# Side-chain replacements in a minibinder against SsrA-binding protein

The target is SsrA-binding protein from Chlorobium chlorochromatii: MSKQPQQRYAEAIVNRKARHEFEIIETFVAGIQLAGSEVKSVRLGQASLNESFAIILRNEVWLENMQITPYKHNRMEVLEAKRSRKLLLHKKEIAKLQAKVSEKGLTLVPLKAFFTPHGLLKIELAIARGKKLYDKRETLKNRENQRHLDQLRKQYS

The starting minibinder is: SKARIDREQDDLKDAIRKNKGKFSAKQLMALLKLAQGSTDRADFERKLGKSDDAEMRRKLRAVLAQ

Computed backbone of the complex, before any changes:
């Protein structure tokens, strides 16, 4: 921190598991449609991108499973912590994302949520490919199958 | 056609999202990815039948049957 940080409690919310679970192919910066109470919670670091992902539905990009803790002192409304939230992108960007998610093995994952110097919340959204590590059940089955095949090859080769 | 496949996928995704509270985060992601890879409801249901997650299959079939 070379200078006074921009509101220390407004550090980025990082999806720490994303780089372990996915190969990142391309990234975009998106706005996110939030209620004022949700923005307050994010500034306090009371949010998580764990297990979150985005989908495209009717030409809009929706962020699923981003958890924002309900702001305790909100007397006007109570919002679901994991409600679907619209991501704000240009039409050209949405079209590109739609083309990419049609490719096998690609998914949309948020890497981080951060505030700009002007106080706007943004999402770094990635086109990503799943890694072997996330397929634990299939990986175990595949390893056993592969060991069996390797044994057969040794026996008959 | 591609336009019809897109509408079928959107309808499946919408049904899944309207009932998202019935599914874990992993189940929700799996169902939405399955819908994205399906050409229509029949294709989706066939692929769903091959899932190892019996609870997810049962819950979603109830959703689709209403």
């Amino acid at each position: 921190m070379s200078k006074q940080p921009q509101q220390r409690y407004a550090e980025a919310i990082v999806n720490r598991k994303a780089r372990h679970e996915f190969e990142i192919i391309e990234t975009f910066v998106a706005g996110i449609q939030l209620a004022g109470s949700e923005v307050k919670s994010v500034r306090l670091g009371q949010a998580s991108l764990n297990e979150s992902f985005a989908i495209i539905l009717r030409n809009e990009v929706w962020l699923e499973n981003m958890q924002i803790t309900p702001y305790k002192h909100n007397r006007m409304e109570v919002l679901e912590a994991k409600r679907s939230r619209k991501l704000l992108l240009h039409k050209k960007e949405i079209a590109k994302l739609q083309a990419k998610v049609s490719e096998k093995g690609l998914t949309l994952v948020p890497l981080k949520a951060f505030f700009t110097p002007h106080g706007l919340l943004k999402i770094e959204l990635a086109i990503a490919r799943g890694k072997k590590l996330y397929d634990k059940r299939e990986t175990l089955k595949n390893r056993e199958n592969q060991r069996h095949l390797d044994q057969l090859r040794k026996q008959y080769s | 056609s591609k336009a019809r496949i897109d509408r079928e996928q959107d309808d499946l995704k919408d049904a899944i999202r309207k009932n998202k509270g019935k599914f874990s985060a992993k189940q929700l992601m799996a169902l939405l990815k399955l819908a994205q890879g399906s050409t229509d409801r029949a294709d989706f249901e066939r692929k769903l039948g091959k899932s190892d997650d019996a609870e997810m299959r049962r819950k979603l079939r109830a959703v689709l049957a209403q």

All structures and effects on binding described here are computed, and none has been measured.

Round 1. K20E+L32V+Q36M ranks worse than the starting design, which remains the current lead. In the binder's first helix, K20 forms a salt bridge with target E64, and glutamate puts a like charge there instead. In the second helix, V32 loses target F53, while M36 still meets target V101. Repulsion and lost packing are both plausible costs.

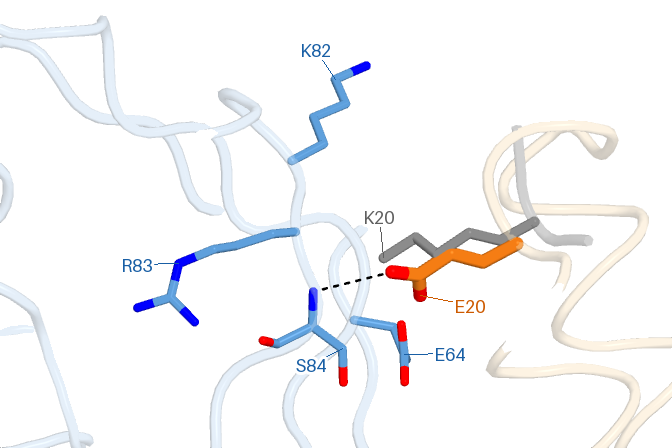
K20E near target E64, K82 and S84, with the old side chain gray, the new one orange and target residues blue. Only one of the repeated predictions is pictured each time, with dashes for its possible hydrogen bonds; the description keeps to bonds found in a majority of the models.

Round 2. R17V+L28E+D52Y also ranks worse. Binder R17 lies against target L57 and W62 and pairs with E64, whereas the short valine only grazes the surface. Binder E28 keeps target F53 but brings a negative charge near E64, probably an unfavorable one. Binder position 52, in a loop, makes no lasting contact either way.

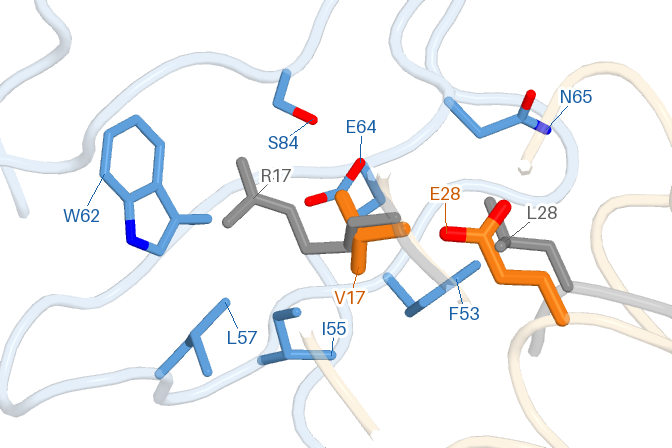
R17V+L28E with target F53, L57, W62 and E64.

Round 3. With K13M+K20Y+K26V, the design ranks far worse. Binder M13 cannot make lysine's hydrogen bond to the backbone of target I56, and Y20 meets target E64 with a hydrogen bond in place of a salt bridge. Binder position 26 stays off the interface. The pose shifts, perhaps because two polar anchors change together.

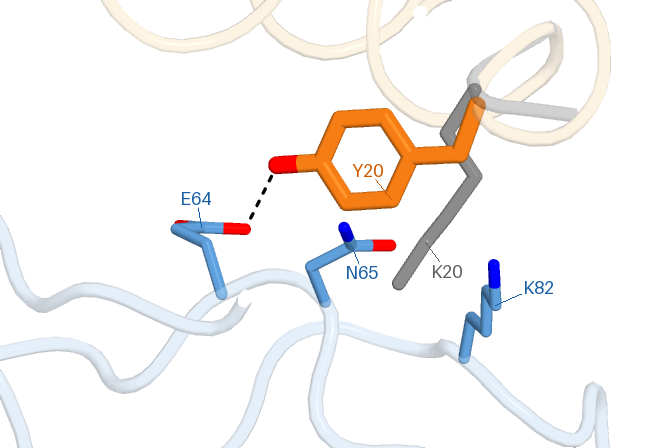
K20Y with target E64, N65 and K82, the old binder superposed on the new pose.

Round 4. D11Q+R17M+A25H ranks about level with the current lead and is not kept. The binder loses salt bridges from D11 to target R58 and from R17 to target E64. However, M17 rests against target I55 and E64, and H25 hydrogen-bonds to target E51, so gains may offset losses.

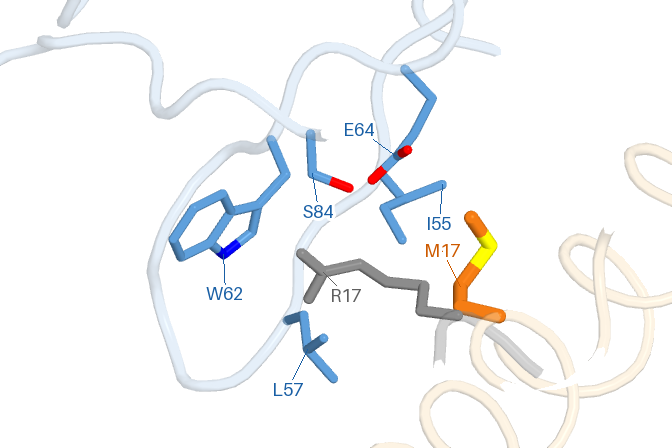
R17M with target I55, L57, W62 and E64.

Round 5. R17Y+M29I+L32M gives a worse ranking. Binder Y17 exchanges the salt bridge for hydrogen bonds to target E64 and S84. On the second helix, I29 loses target T107 and M32 loses target F53. Thinner packing may contribute, although the three effects cannot be separated.

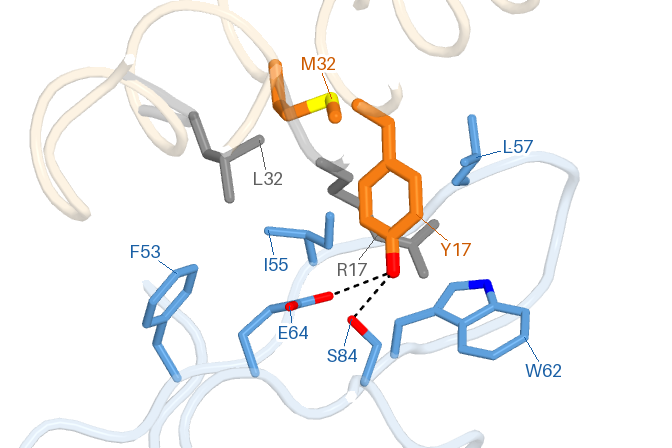
R17Y+L32M with target F53, I55, E64 and S84.

Round 6. K20R+L28I ranks worse. Binder R20 preserves the salt bridge to target E64 but not the bond to the K82 backbone, and the β-branched I28 scarcely reaches target F53. Binder D14 and R17 also lose their salt bridges, suggesting that even conservative replacements can unsettle neighboring contacts.

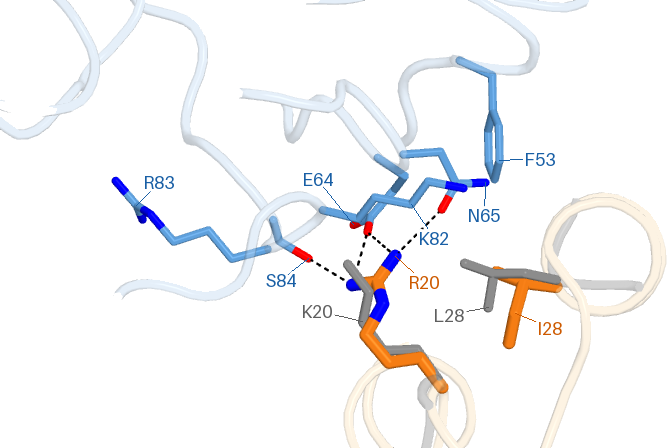
K20R+L28I with target F53, E64, N65 and K82.

Round 7. The single replacement R17F ranks worse. The ring lies against target I55, L57, W62, E64 and S84, but cannot pair with the charge on E64, and binder D14 and K20 each lose a polar contact. Broad aromatic packing appears to be a poor substitute for arginine here.

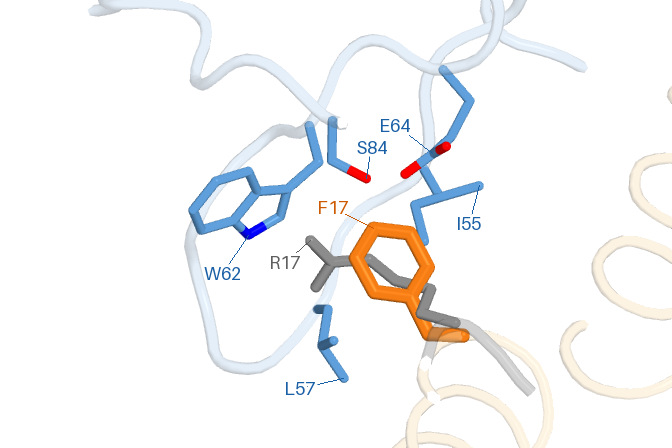
R17F with target I55, L57, W62, E64 and S84.

Round 8. D14L+K33Q ranks slightly better and becomes the current lead. Binder L14 settles against target L57, while Q33 hydrogen-bonds to target T107, which lysine only brushes. The salt bridges from binder D11 and D14 to target R58 disappear and so seem dispensable. Either replacement could supply the gain.

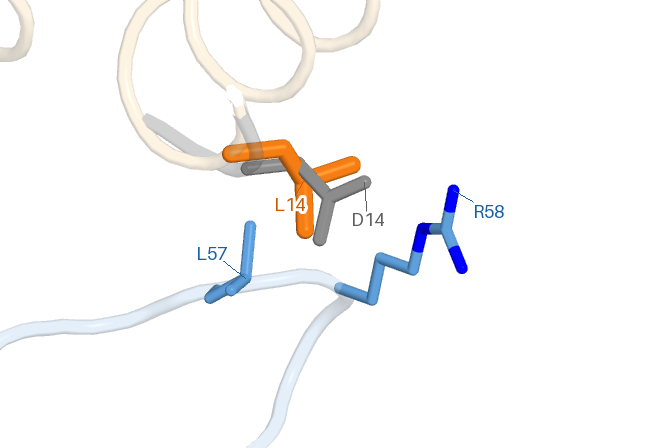
D14L with target L57 and R58.

Round 9. Q33L leaves the ranking essentially unchanged and is not adopted. Leucine touches target T107 without hydrogen-bonding to it, and several nearby contacts rearrange. The glutamine's hydrogen bond therefore seems to offer little beyond simple packing.

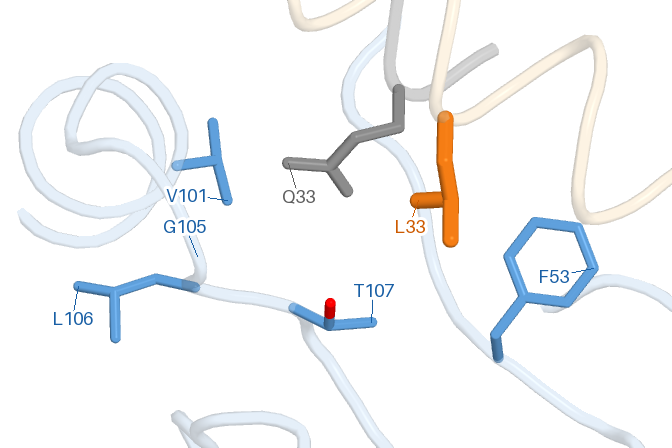
Q33L with target V101, L106 and T107.

Round 10. D10E+A25L+Q36Y ranks far worse. In the current lead, binder D10 lies against target L57 and R58, A25 against target E51, and Q36 against target V101. The variant cannot be placed reliably on the target, so its contacts offer no explanation.

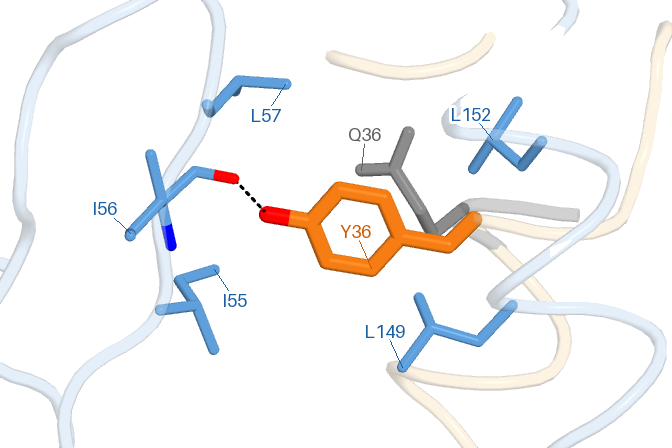
Q36Y with target I55, I56 and L57, the old binder superposed on the new pose.

Round 11. On its own, Q36Y again ranks far worse, so it could account for the previous result. The tyrosine keeps target V101 and hydrogen-bonds to the backbone of target I56, while binder K13 loses its bond to that backbone. The bulky ring may displace a useful anchor, one also lost in round 3.

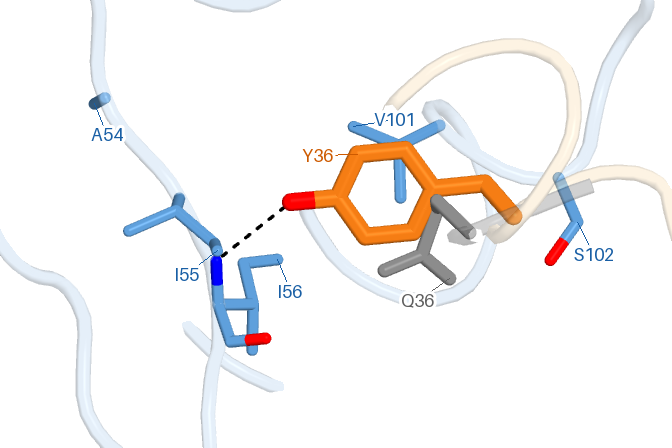
Q36Y with target I56, V101 and S102.

Round 12. L32Y ranks better and is carried forward. Tyrosine covers the same target residues as leucine, F53 and I55, and binder R17 gains contact with target W62. Meanwhile, binder K20 loses its salt bridge and Q33 its hydrogen bond. An aromatic ring is compatible with this hydrophobic strand surface, but the contacts do not clearly explain the gain.

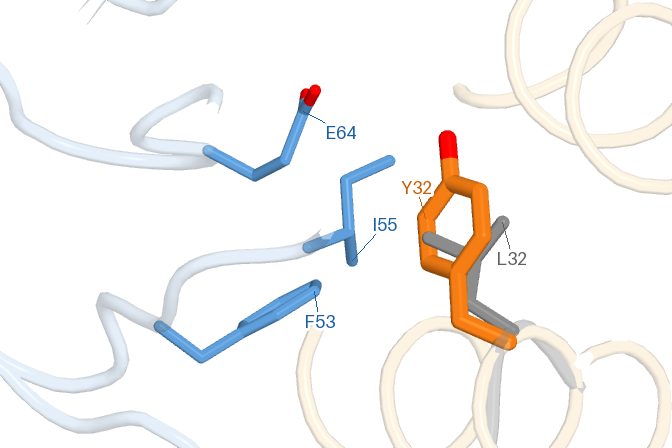
L32Y with target F53, I55 and E64, the old binder superposed on the new pose.

Round 13. D6I+D52E makes no appreciable difference to the ranking, and the current lead stands. Binder I6 skims target Q98 and E52 reaches target K141, where neither aspartate has a stable partner. These peripheral contacts seem to add little.

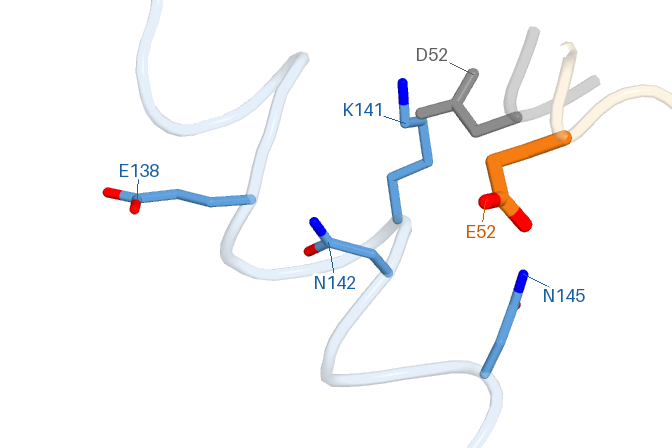
D52E with target E138, K141, N142 and N145.

Round 14. D6Q+Q33K+G37L ranks slightly better, and all three replacements enter the current lead. Binder Q6 gains a hydrogen bond to target N59, and L37 gains packing against target K104. The restored K33 bonds to the backbone of target V101, E103 and L106, whose carbonyl oxygens suit its ammonium group. No one replacement can be credited.

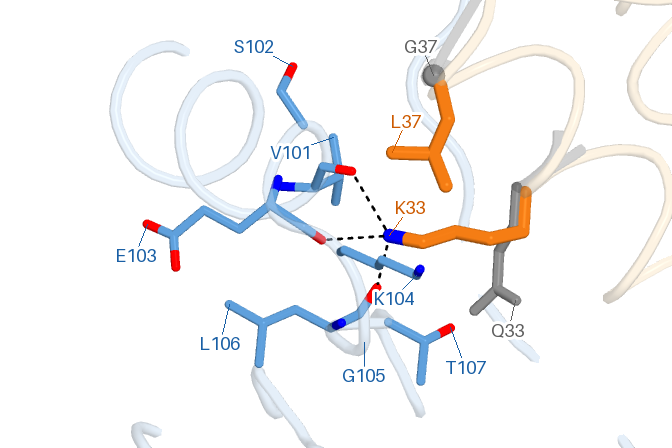
Q33K+G37L with target V101, E103, K104 and L106.

Round 15. Q6H+M29L+L37T ranks about the same and is set aside. Binder H6 and T37 give up target N59 and K104, while L29 keeps target F53 and adds T107. Binder K33 trades its backbone bonds for a bond to target T107, so the contacts gained in round 14 appear replaceable.

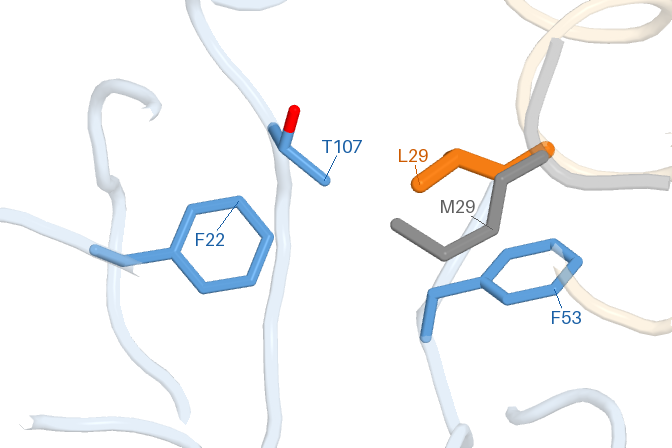
M29L with target F22, F53 and T107.

Round 16. With L28Y, the design ranks worse. Tyrosine retains target F53, reaches N65 and hydrogen-bonds to E64. Elsewhere, binder K50 approaches the like-charged target R137, and binder Q36 loses a hydrogen bond to target S102. The larger ring may buy local contacts at the expense of the overall fit.

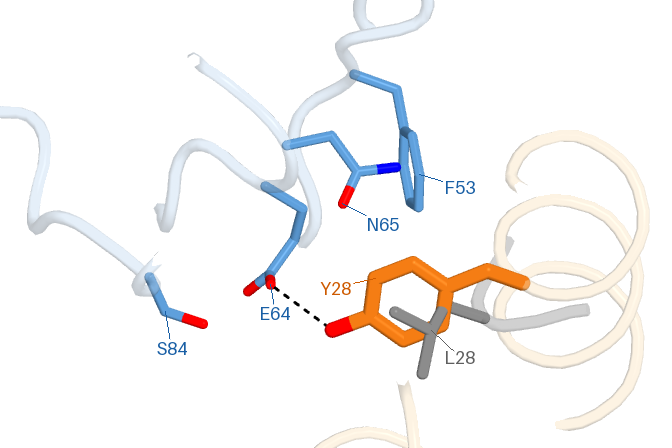
L28Y with target F53, E64 and N65.

Round 17. M29R ranks on a par with the current lead and is not retained. Arginine lies against target F53 as methionine does, presumably through the aliphatic part of its side chain, so this position seems to tolerate a positive charge.

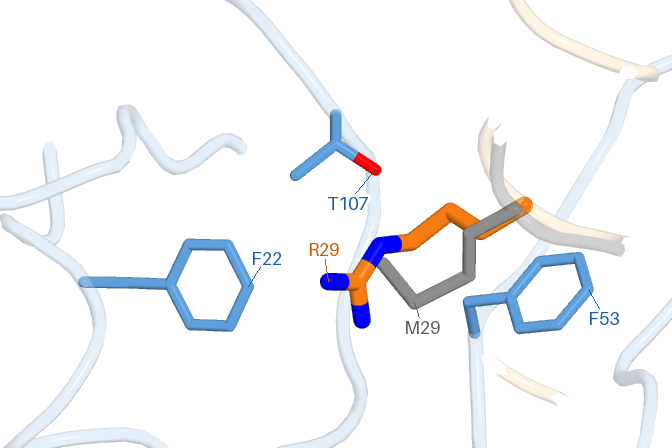
M29R with target F22, F53 and T107.

Round 18. Q6T+L37D hardly moves the ranking, leaving the current lead in place. Neither new residue holds a contact, so target N59 and K104 are released. As in round 15, binder positions 6 and 37 appear permissive.

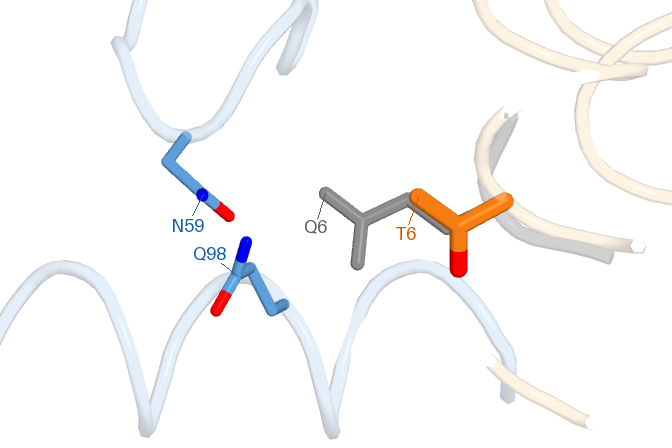
Q6T with target N59 and Q98.

Round 19. Y32A ranks about the same, and tyrosine stays. Alanine makes only glancing contact with target F53 and I55, while binder M29 gains target T107 and binder L37 gains target S102. These additions may compensate, but the result cautions against attributing the gain in round 12 simply to ring packing.

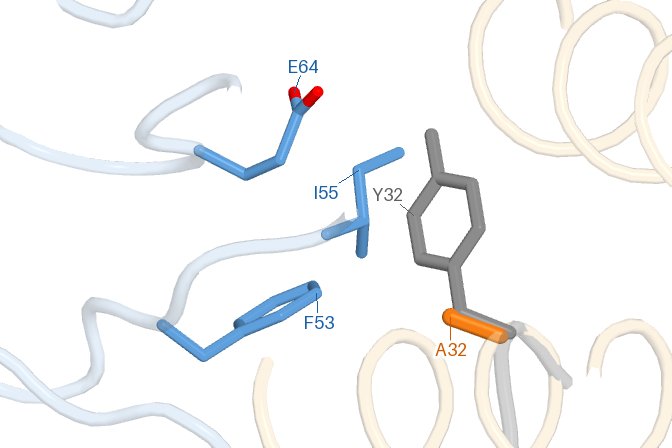
Y32A with target F53, I55 and E64.

The best design overall comes from round 14. It carries D6Q+D14L+L32Y+G37L, ranks far better than the start and has a confidently predicted interface.

Its sequence is: SKARIQREQDDLKLAIRKNKGKFSAKQLMALYKLAQLSTDRADFERKLGKSDDAEMRRKLRAVLAQ

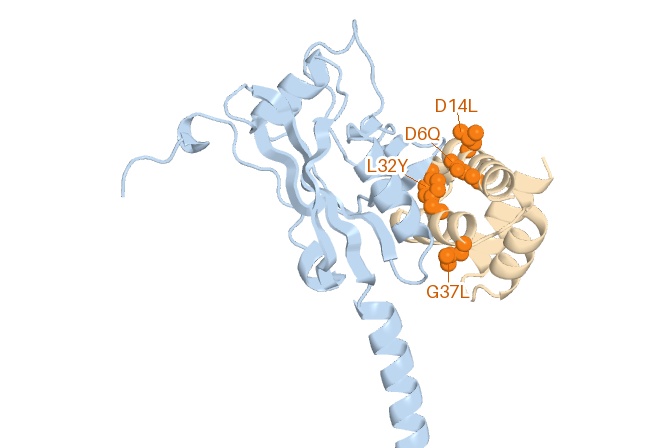
The final complex, with the target pale blue, the binder pale orange and side chains that differ from the start as orange spheres.

Against this target, the predictions favor two helices that cover the strand residues F53, I55, L57 and W62, with polar anchors around them. On the binder's first helix, they favor K13 bonded to the backbone of target I56, D10 and L14 against target L57, R17 paired with target E64, and K20 reaching the backbone of target K82. R17 has the most direct support, since phenylalanine alone ranks worse there, although methionine is tolerated in one combination.

On the binder's second helix, the predictions favor leucine at 28 against target F53 and glutamine at 36 beside target V101 and S102. Tyrosine at 32 outranks leucine, though alanine matches it in the final design. Binder position 29 accepts methionine, leucine or arginine against target F53, and positions 6, 33 and 37 allow varied chemistry. The main things to avoid are tyrosine at 36 or 28, aromatic rings at 17 and, on the evidence of combined replacements, acidic side chains near target E64.